Designing an antibody against Hbs

The target is the bacterial nucleoid protein Hbs: MNKTELIQSVAEKSGLTKKDSEKAVNAVLETIMDAVSAGDKVQLIGFGTFEARERAAREGRNPSTGEVISIPATKVPAFKAGKAFKDMVK

The starting antibody Fv, with each chain numbered sequentially: VH: QVQLLESGGKLVKPGGSLRLSCAASGFTFNKYSMIWIRQAPGKGLEWISYINTDGSRIIYADSLMGRFTISRDNAKNSLYLQMNSLRTEDTAVYYCARADDDEDDPDYINSNADHWGQGTLVTVSS VL: DIVMTQSPLSLPVTPGEPASISCRSSQSVSVYGIFNYFEWYLQKPGQSPQLLIYLASLRASGVPDRFSGSGSGTDFTLKISRVEAEDAGVYYCMQSVQLPNTFGGGTKVEIK

This is the structural model for those sequences.
Amino acid sequence: MNKTELIQSVAEKSGLTKKDSEKAVNAVLETIMDAVSAGDKVQLIGFGTFEARERAAREGRNPSTGEVISIPATKVPAFKAGKAFKDMVK
Amino acid sequence: QVQLLESGGKLVKPGGSLRLSCAASGFTFNKYSMIWIRQAPGKGLEWISYINTDGSRIIYADSLMGRFTISRDNAKNSLYLQMNSLRTEDTAVYYCARADDDEDDPDYINSNADHWGQGTLVTVSS
Amino acid sequence: DIVMTQSPLSLPVTPGEPASISCRSSQSVSVYGIFNYFEWYLQKPGQSPQLLIYLASLRASGVPDRFSGSGSGTDFTLKISRVEAEDAGVYYCMQSVQLPNTFGGGTKVEIK
């Protein structure tokens, strides 16, 4: 399912026009990204939580030189599915 | 295998006190919310109390009128119900039950009581 | 508190025949219109209750596929496609969307 198909399905389920559905879908995505970027979580009970997850600093190797390098800690966006959602997929 | 075993049910006079215990085994006790449910003889099921994994959230049915206290000891894998000012209408089989929780789930809406003990009978009579 | 109303109160069934039990909640037990925090339990004679169905439609471990749950929001149904003798007992619905959780009054299924 691509974005166009998602928006069509949202319009059908909600009774909104395709145009209003697209605005709503875009606003949801933007709101989640803004919140997670700011260090907040978007918690949707039963569905899951959007959050930034920290990846620990580690050591790697330069593939060209073989030199050991330090890879700093980073943050990545993540989704942690809620229990109800996980159980429905099982 | 998940096992829950209630104990402490006995005959008590009205106005008395009694402490029920529930011994848990076969699962990681501190990762699950727990529930007490009772059933008066010949009657239906009544949810009476809930405690989350660390005891930070506790809820009682209004019908208890503050007379009961739920607690847990995660080091001993044990759930407790302290019952005070007992009345004849408290006569029931008391079940402990495990709520179907996941420690990684930030939401603790209990979706079901997935395992039940065998129950312990409390009789409140003159 | 959410009131759960079951019907019928008693249901005599011939072995091999289907059975259907209804439960209505006084408030929606749905989150986002998606997750129905609603359960069915069976208490067989002389036993403690056992979970049959959760999230309105998911069978608990070890529950035969002749049991099916359906419904959403406030109206829910448990169906047994072909009743067997061991299905006798009292069936209870429960909502788990809010505390305190609340049970229906029960439906006694008897094998004729």

All structures and effects on binding here are computational calls, drawn from how a model judged the interface rather than from measurement.

What happens when the starting design takes heavy-chain D101E and light-chain F35Y+Y54K?

Prediction: it ranks far lower, with no reliable placement on the target. F35, in CDR-L1, had rested on the target's G46, F47, A84, F85 and M88. A hydroxyl may suit that greasy patch poorly, but the other changes could also be responsible.

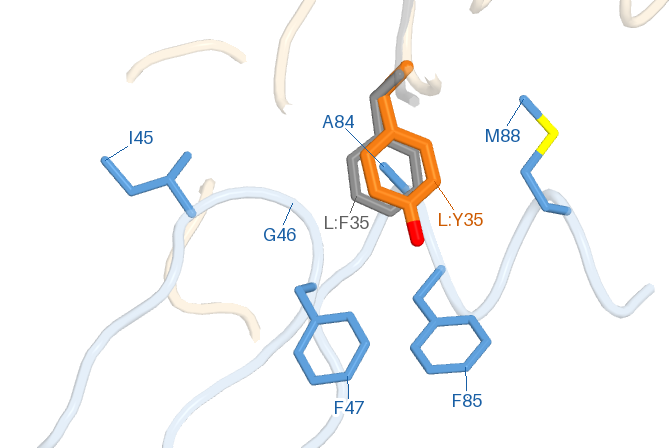
Light-chain F35Y by target F47, A84, F85 and M88, with the old side chain gray, the new orange and the target blue. In every panel, a dashed line is a polar contact in that particular model; the text follows the consensus of the predictions, so the two can differ.

Does light-chain L58A, in CDR-L2, make a difference?

Prediction: it is harmful, and the model can no longer place the antibody with confidence. Leucine lay against the target's D87 and M88, and alanine is probably too short to cover them.

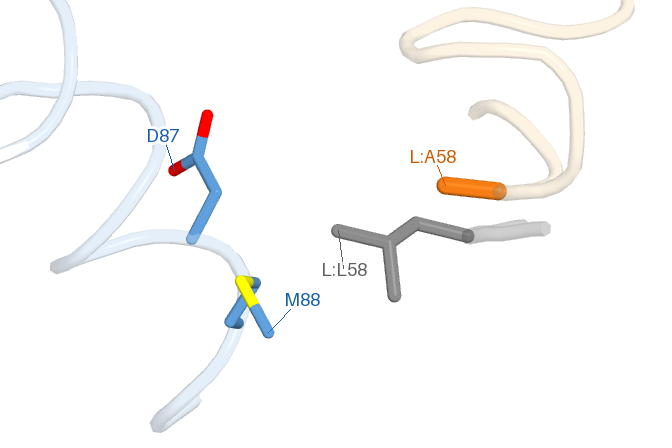
Light-chain L58A beside target D87 and M88.

How does heavy-chain D102T+D107E fare with light-chain Y32F?

Prediction: the combination comes out behind. T102, in CDR-H3, loses contact with the target's K83. F32 still touches target L44 and I45 but lacks tyrosine's hydrogen bond to the I45 backbone. Either loss could matter.

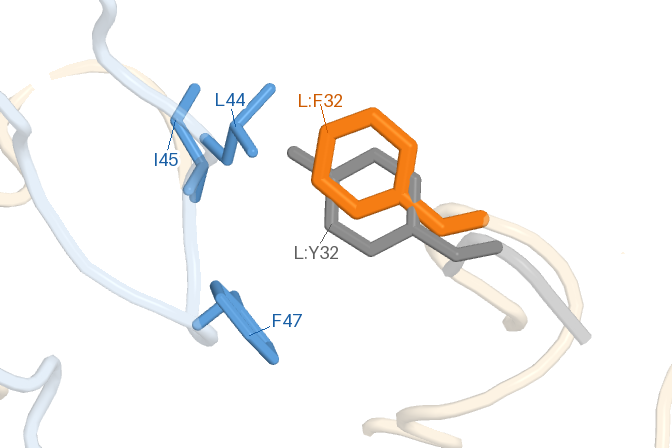
Light-chain Y32F near target L44, I45 and F47.

What about heavy-chain D107F with light-chain Y54H+L55K?

Prediction: the design is far inferior, and its position on the target becomes uncertain. L55 had covered the target's A84 and M88, a nonpolar surface where lysine's charge may be costly, though no change is isolated.

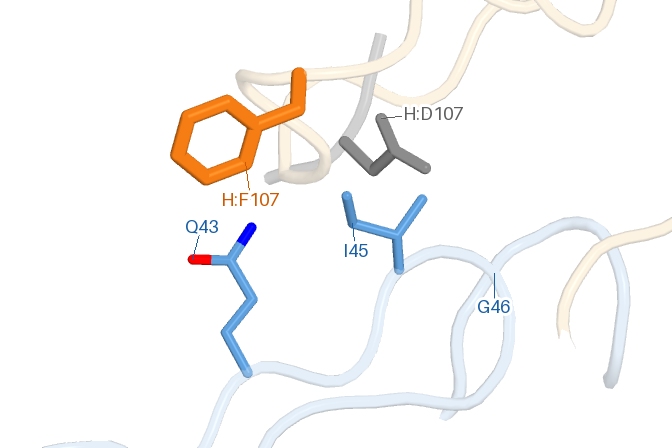
Heavy-chain D107F, overlaid on the earlier design's complex, near target Q43, I45 and G46.

What does light-chain V31I+F35W+Y54H do?

Prediction: it finishes about level, so the starting design remains the running best. I31 makes fuller contact with target I45, W35 keeps the greasy patch and hydrogen-bonds to the I45 backbone, and H54 still meets target D87. Light-chain L55 slips off target M88, perhaps offsetting the gains.

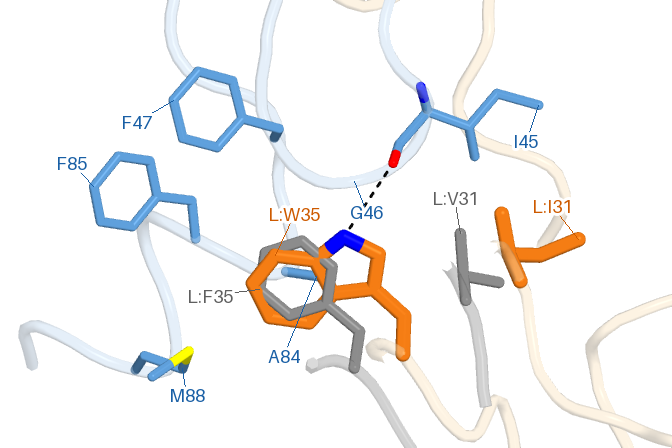
Light-chain F35W and V31I by target I45, F47, A84 and M88.

How about heavy-chain D104N+I109L with light-chain Y54L?

Prediction: the set is harmless but is not kept. Neutral N104 trades a salt bridge with target K80 for hydrogen bonds to target Q43 and the A81 backbone, which may compensate. L109 and L54 keep their respective target partners, I45 and D87.

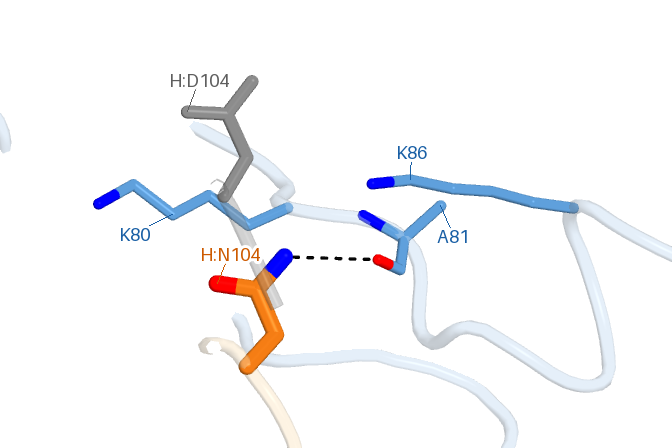
Heavy-chain D104N near target K80, A81 and K86, with the old binder overlaid on the new complex.

Does heavy-chain P106D, in CDR-H3, shift the ranking?

Prediction: it hardly moves. Proline leaned on the target's Q43, while aspartate finds no lasting partner, so that contact appears dispensable.

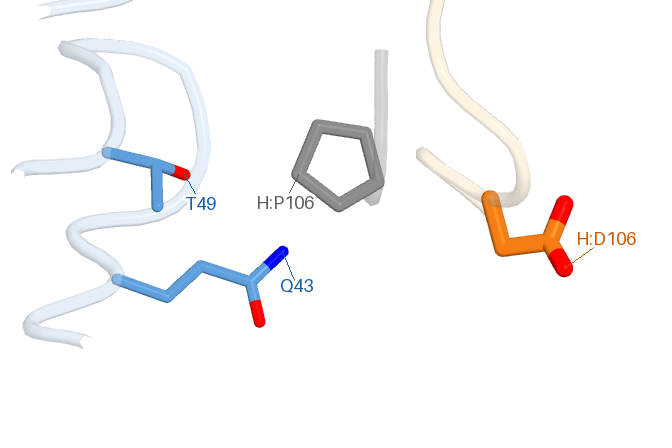
Heavy-chain P106D near target Q43 and T49.

What follows from heavy-chain D102G?

Prediction: binding is essentially unaffected. Glycine only grazes target K83, where aspartate had packed. The side chain seems optional here, which turns suspicion in the third round toward Y32F or D107E.

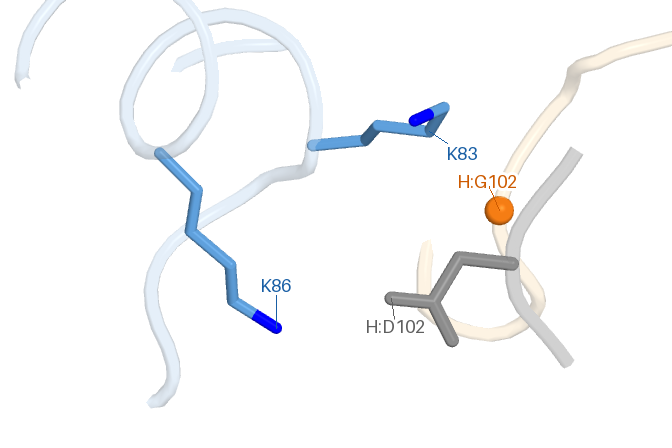
Heavy-chain D102G near target K83 and K86.

And heavy-chain D101T, next door?

Prediction: it comes out ahead and becomes the running best. Threonine, like aspartate, merely brushes target K83. The gains lie further along CDR-H3, where D105 and D107 now hydrogen-bond to target Q43 and Y108 settles on target G46. Removing one charge from this acidic loop may ease internal repulsion and let it fit better.

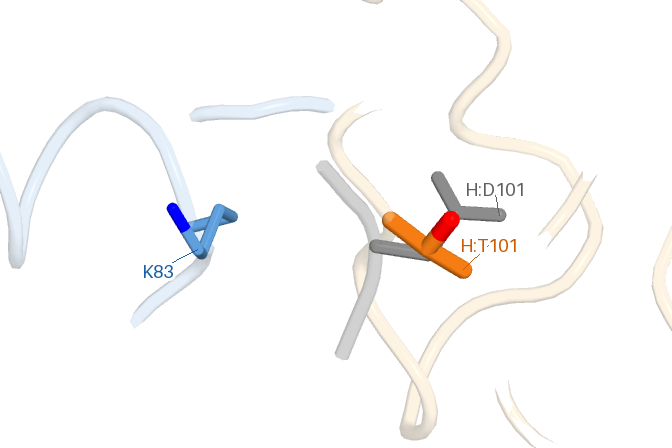
Heavy-chain D101T beside target K83.

With T101 in place, what does heavy-chain D104Y+Y108F do alongside light-chain Y37T?

Prediction: it falls far behind, leaving no dependable binding arrangement. D104 had paired with target K80, Y108 covered target I45, G46 and K83, and Y37 touched target A84. Losing a charge, a hydroxyl and a ring together leaves the cause unclear.

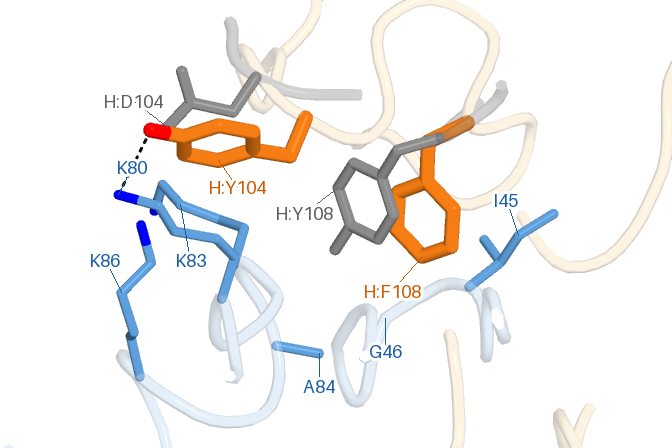
Heavy-chain Y108F and D104Y near target I45, G46, K80 and K83.

What is the effect of heavy-chain R57I, in CDR-H2?

Prediction: it weakens binding, although neither residue steadily touches the target. Heavy-chain D105 trades its hydrogen bond to target Q43 for one to the K83 backbone, while D102 leaves that backbone for a salt bridge with target K86. The effect looks indirect.

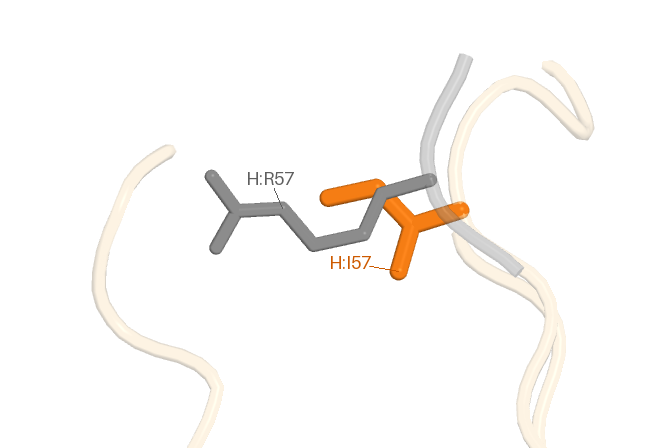
Heavy-chain R57I, with no target residue near enough to draw.

How does heavy-chain I109P compare with the running best?

Prediction: it ranks lower. I109 has no stable target contact by now, and proline only skims target I45. Its rigid ring may distort CDR-H3, since D107 lets go of target Q43 and I45, and Y108 leaves target K83.

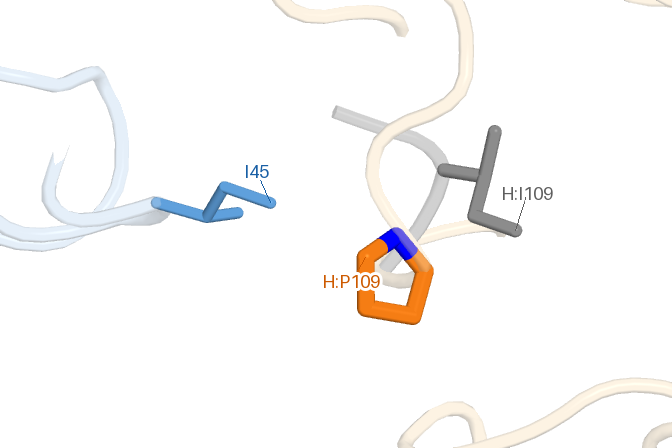
Heavy-chain I109P beside target I45.

What comes of heavy-chain Y108K with light-chain Y32W+I34T?

Prediction: the trio is very harmful. K108 abandons target I45, G46 and K83, and T34 loses target F47. W32 keeps the backbone hydrogen bond but packs only against target L44. Together they strip away nonpolar contact, the likely cost.

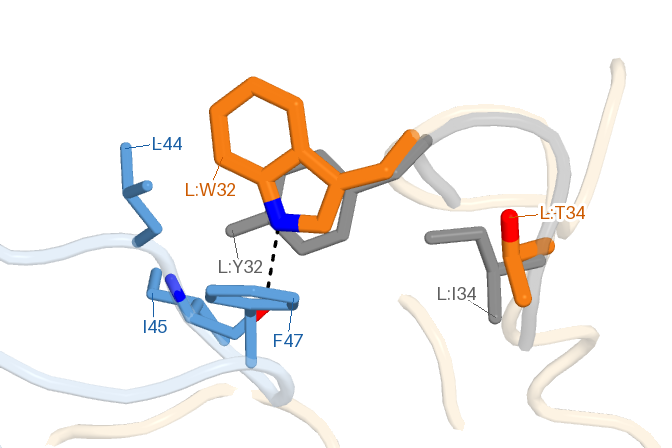
Light-chain Y32W and I34T near target L44, I45 and F47.

What about heavy-chain N112E, late in CDR-H3?

Prediction: it is inferior to the running best. Asparagine made no regular contact, whereas glutamate brings a negative charge near the target's D87. Repulsion may explain why heavy-chain D107 also loses target Q43 and I45.

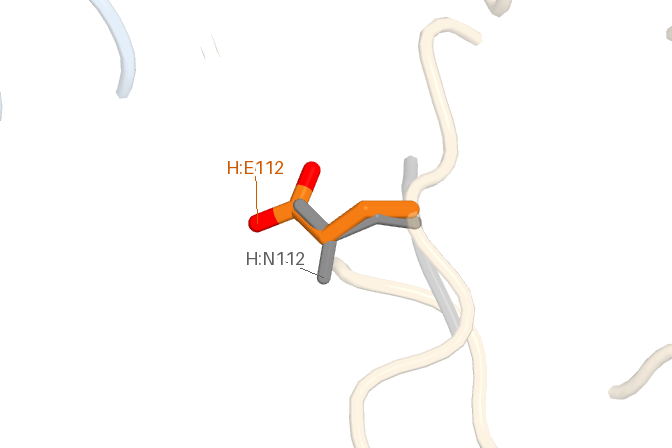
Heavy-chain N112E, with no target residue in drawing range.

Does heavy-chain K31D, in CDR-H1, matter?

Prediction: it greatly weakens binding. Neither side chain holds the target, yet heavy-chain D107 loses target Q43 and Y108 loses target G46 and K83. The charge reversal may unsettle the acidic CDR-H3, though the contacts do not establish this.

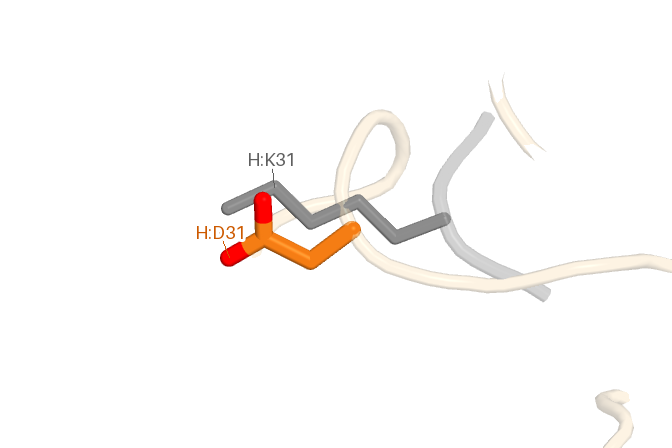
Heavy-chain K31D, with no target residue close enough to show.

How does heavy-chain N30S+N110H do with light-chain I34F?

Prediction: it strengthens binding, and all three changes join T101 in the running best. S30 stays off the target and H110, like asparagine, grazes target I45. F34 replaces isoleucine against target F47, where two aromatic rings could fit well, but the credit cannot be divided.

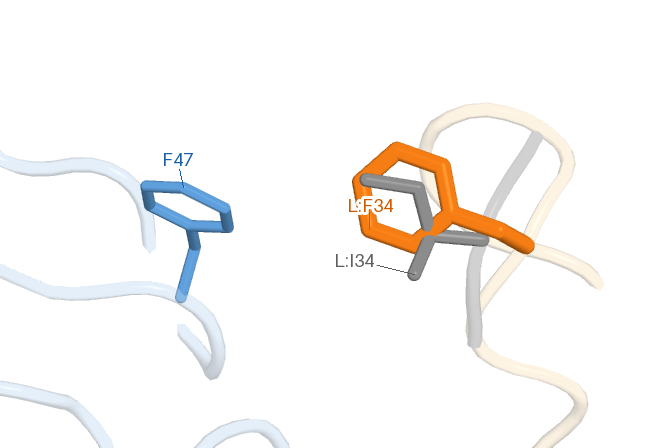
Light-chain I34F beside target F47.

What happens with heavy-chain D102E and light-chain F35Y+Y37N?

Prediction: the design ranks much lower. E102 keeps a hydrogen bond to the target's K83 backbone, but Y35 loses target F47 and F85, and N37 leaves target A84. Both CDR-H3 bonds to target Q43 also vanish. F35Y has now accompanied two large drops, though never alone.

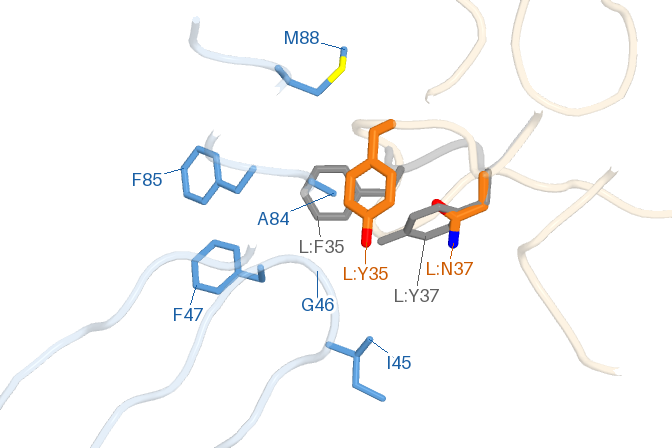
Light-chain F35Y and Y37N near target F47, A84, F85 and M88.

What does heavy-chain T101E+H110N bring with light-chain F34I?

Prediction: it comes out far behind. I34 loses target F47, N110 drifts from target I45, and heavy-chain D107 and Y108 shed contacts. Restoring an acid at 101 may disturb the loop, but the two reversions could contribute too.

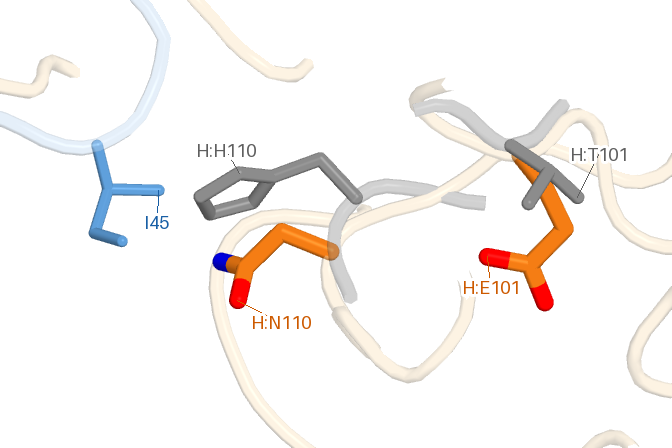
Heavy-chain T101E and H110N near target I45.

The best design carries heavy-chain N30S+D101T+N110H and light-chain I34F. It ranks far above the start, with a confidently modelled interface: VH: QVQLLESGGKLVKPGGSLRLSCAASGFTFSKYSMIWIRQAPGKGLEWISYINTDGSRIIYADSLMGRFTISRDNAKNSLYLQMNSLRTEDTAVYYCARADTDEDDPDYIHSNADHWGQGTLVTVSS VL: DIVMTQSPLSLPVTPGEPASISCRSSQSVSVYGFFNYFEWYLQKPGQSPQLLIYLASLRASGVPDRFSGSGSGTDFTLKISRVEAEDAGVYYCMQSVQLPNTFGGGTKVEIK

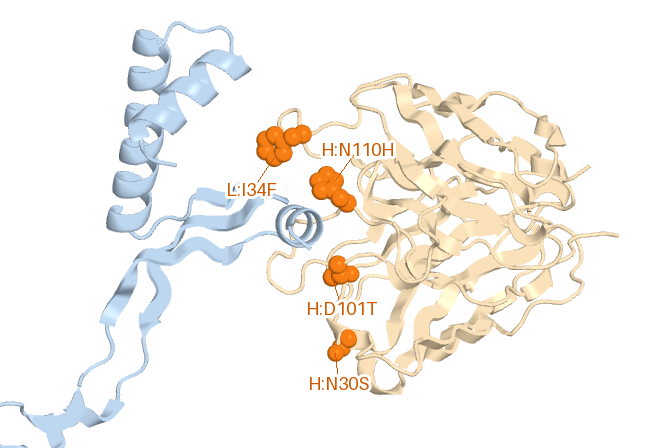
The final complex, with the target pale blue, the binder pale orange and the changed side chains as orange spheres.

The predictions favor covering the target's nonpolar patch, from L44 to F47 and at A84, F85 and M88, with large hydrophobic side chains. The light chain supplies F34, F35, Y37, L55 and L58, plus Y32 with its hydrogen bond to the target's I45 backbone. Heavy-chain Y108 adds another ring. Tryptophan at light-chain 35 and histidine or leucine at 54 appear tolerable in the combinations tried.

At the polar rim, the predictions favor heavy-chain D100 and D104 facing target K83 and K80, although asparagine at 104 seems workable. They also favor D105 and D107 hydrogen-bonding to target Q43, apparently helped by neutral threonine at heavy-chain 101.

Single changes argue against shrinking light-chain L58, placing proline at heavy-chain 109, adding an acid near target D87, or replacing heavy-chain K31 with aspartate or R57 with isoleucine. Combined changes warn, less firmly, against small or polar replacements on the nonpolar patch.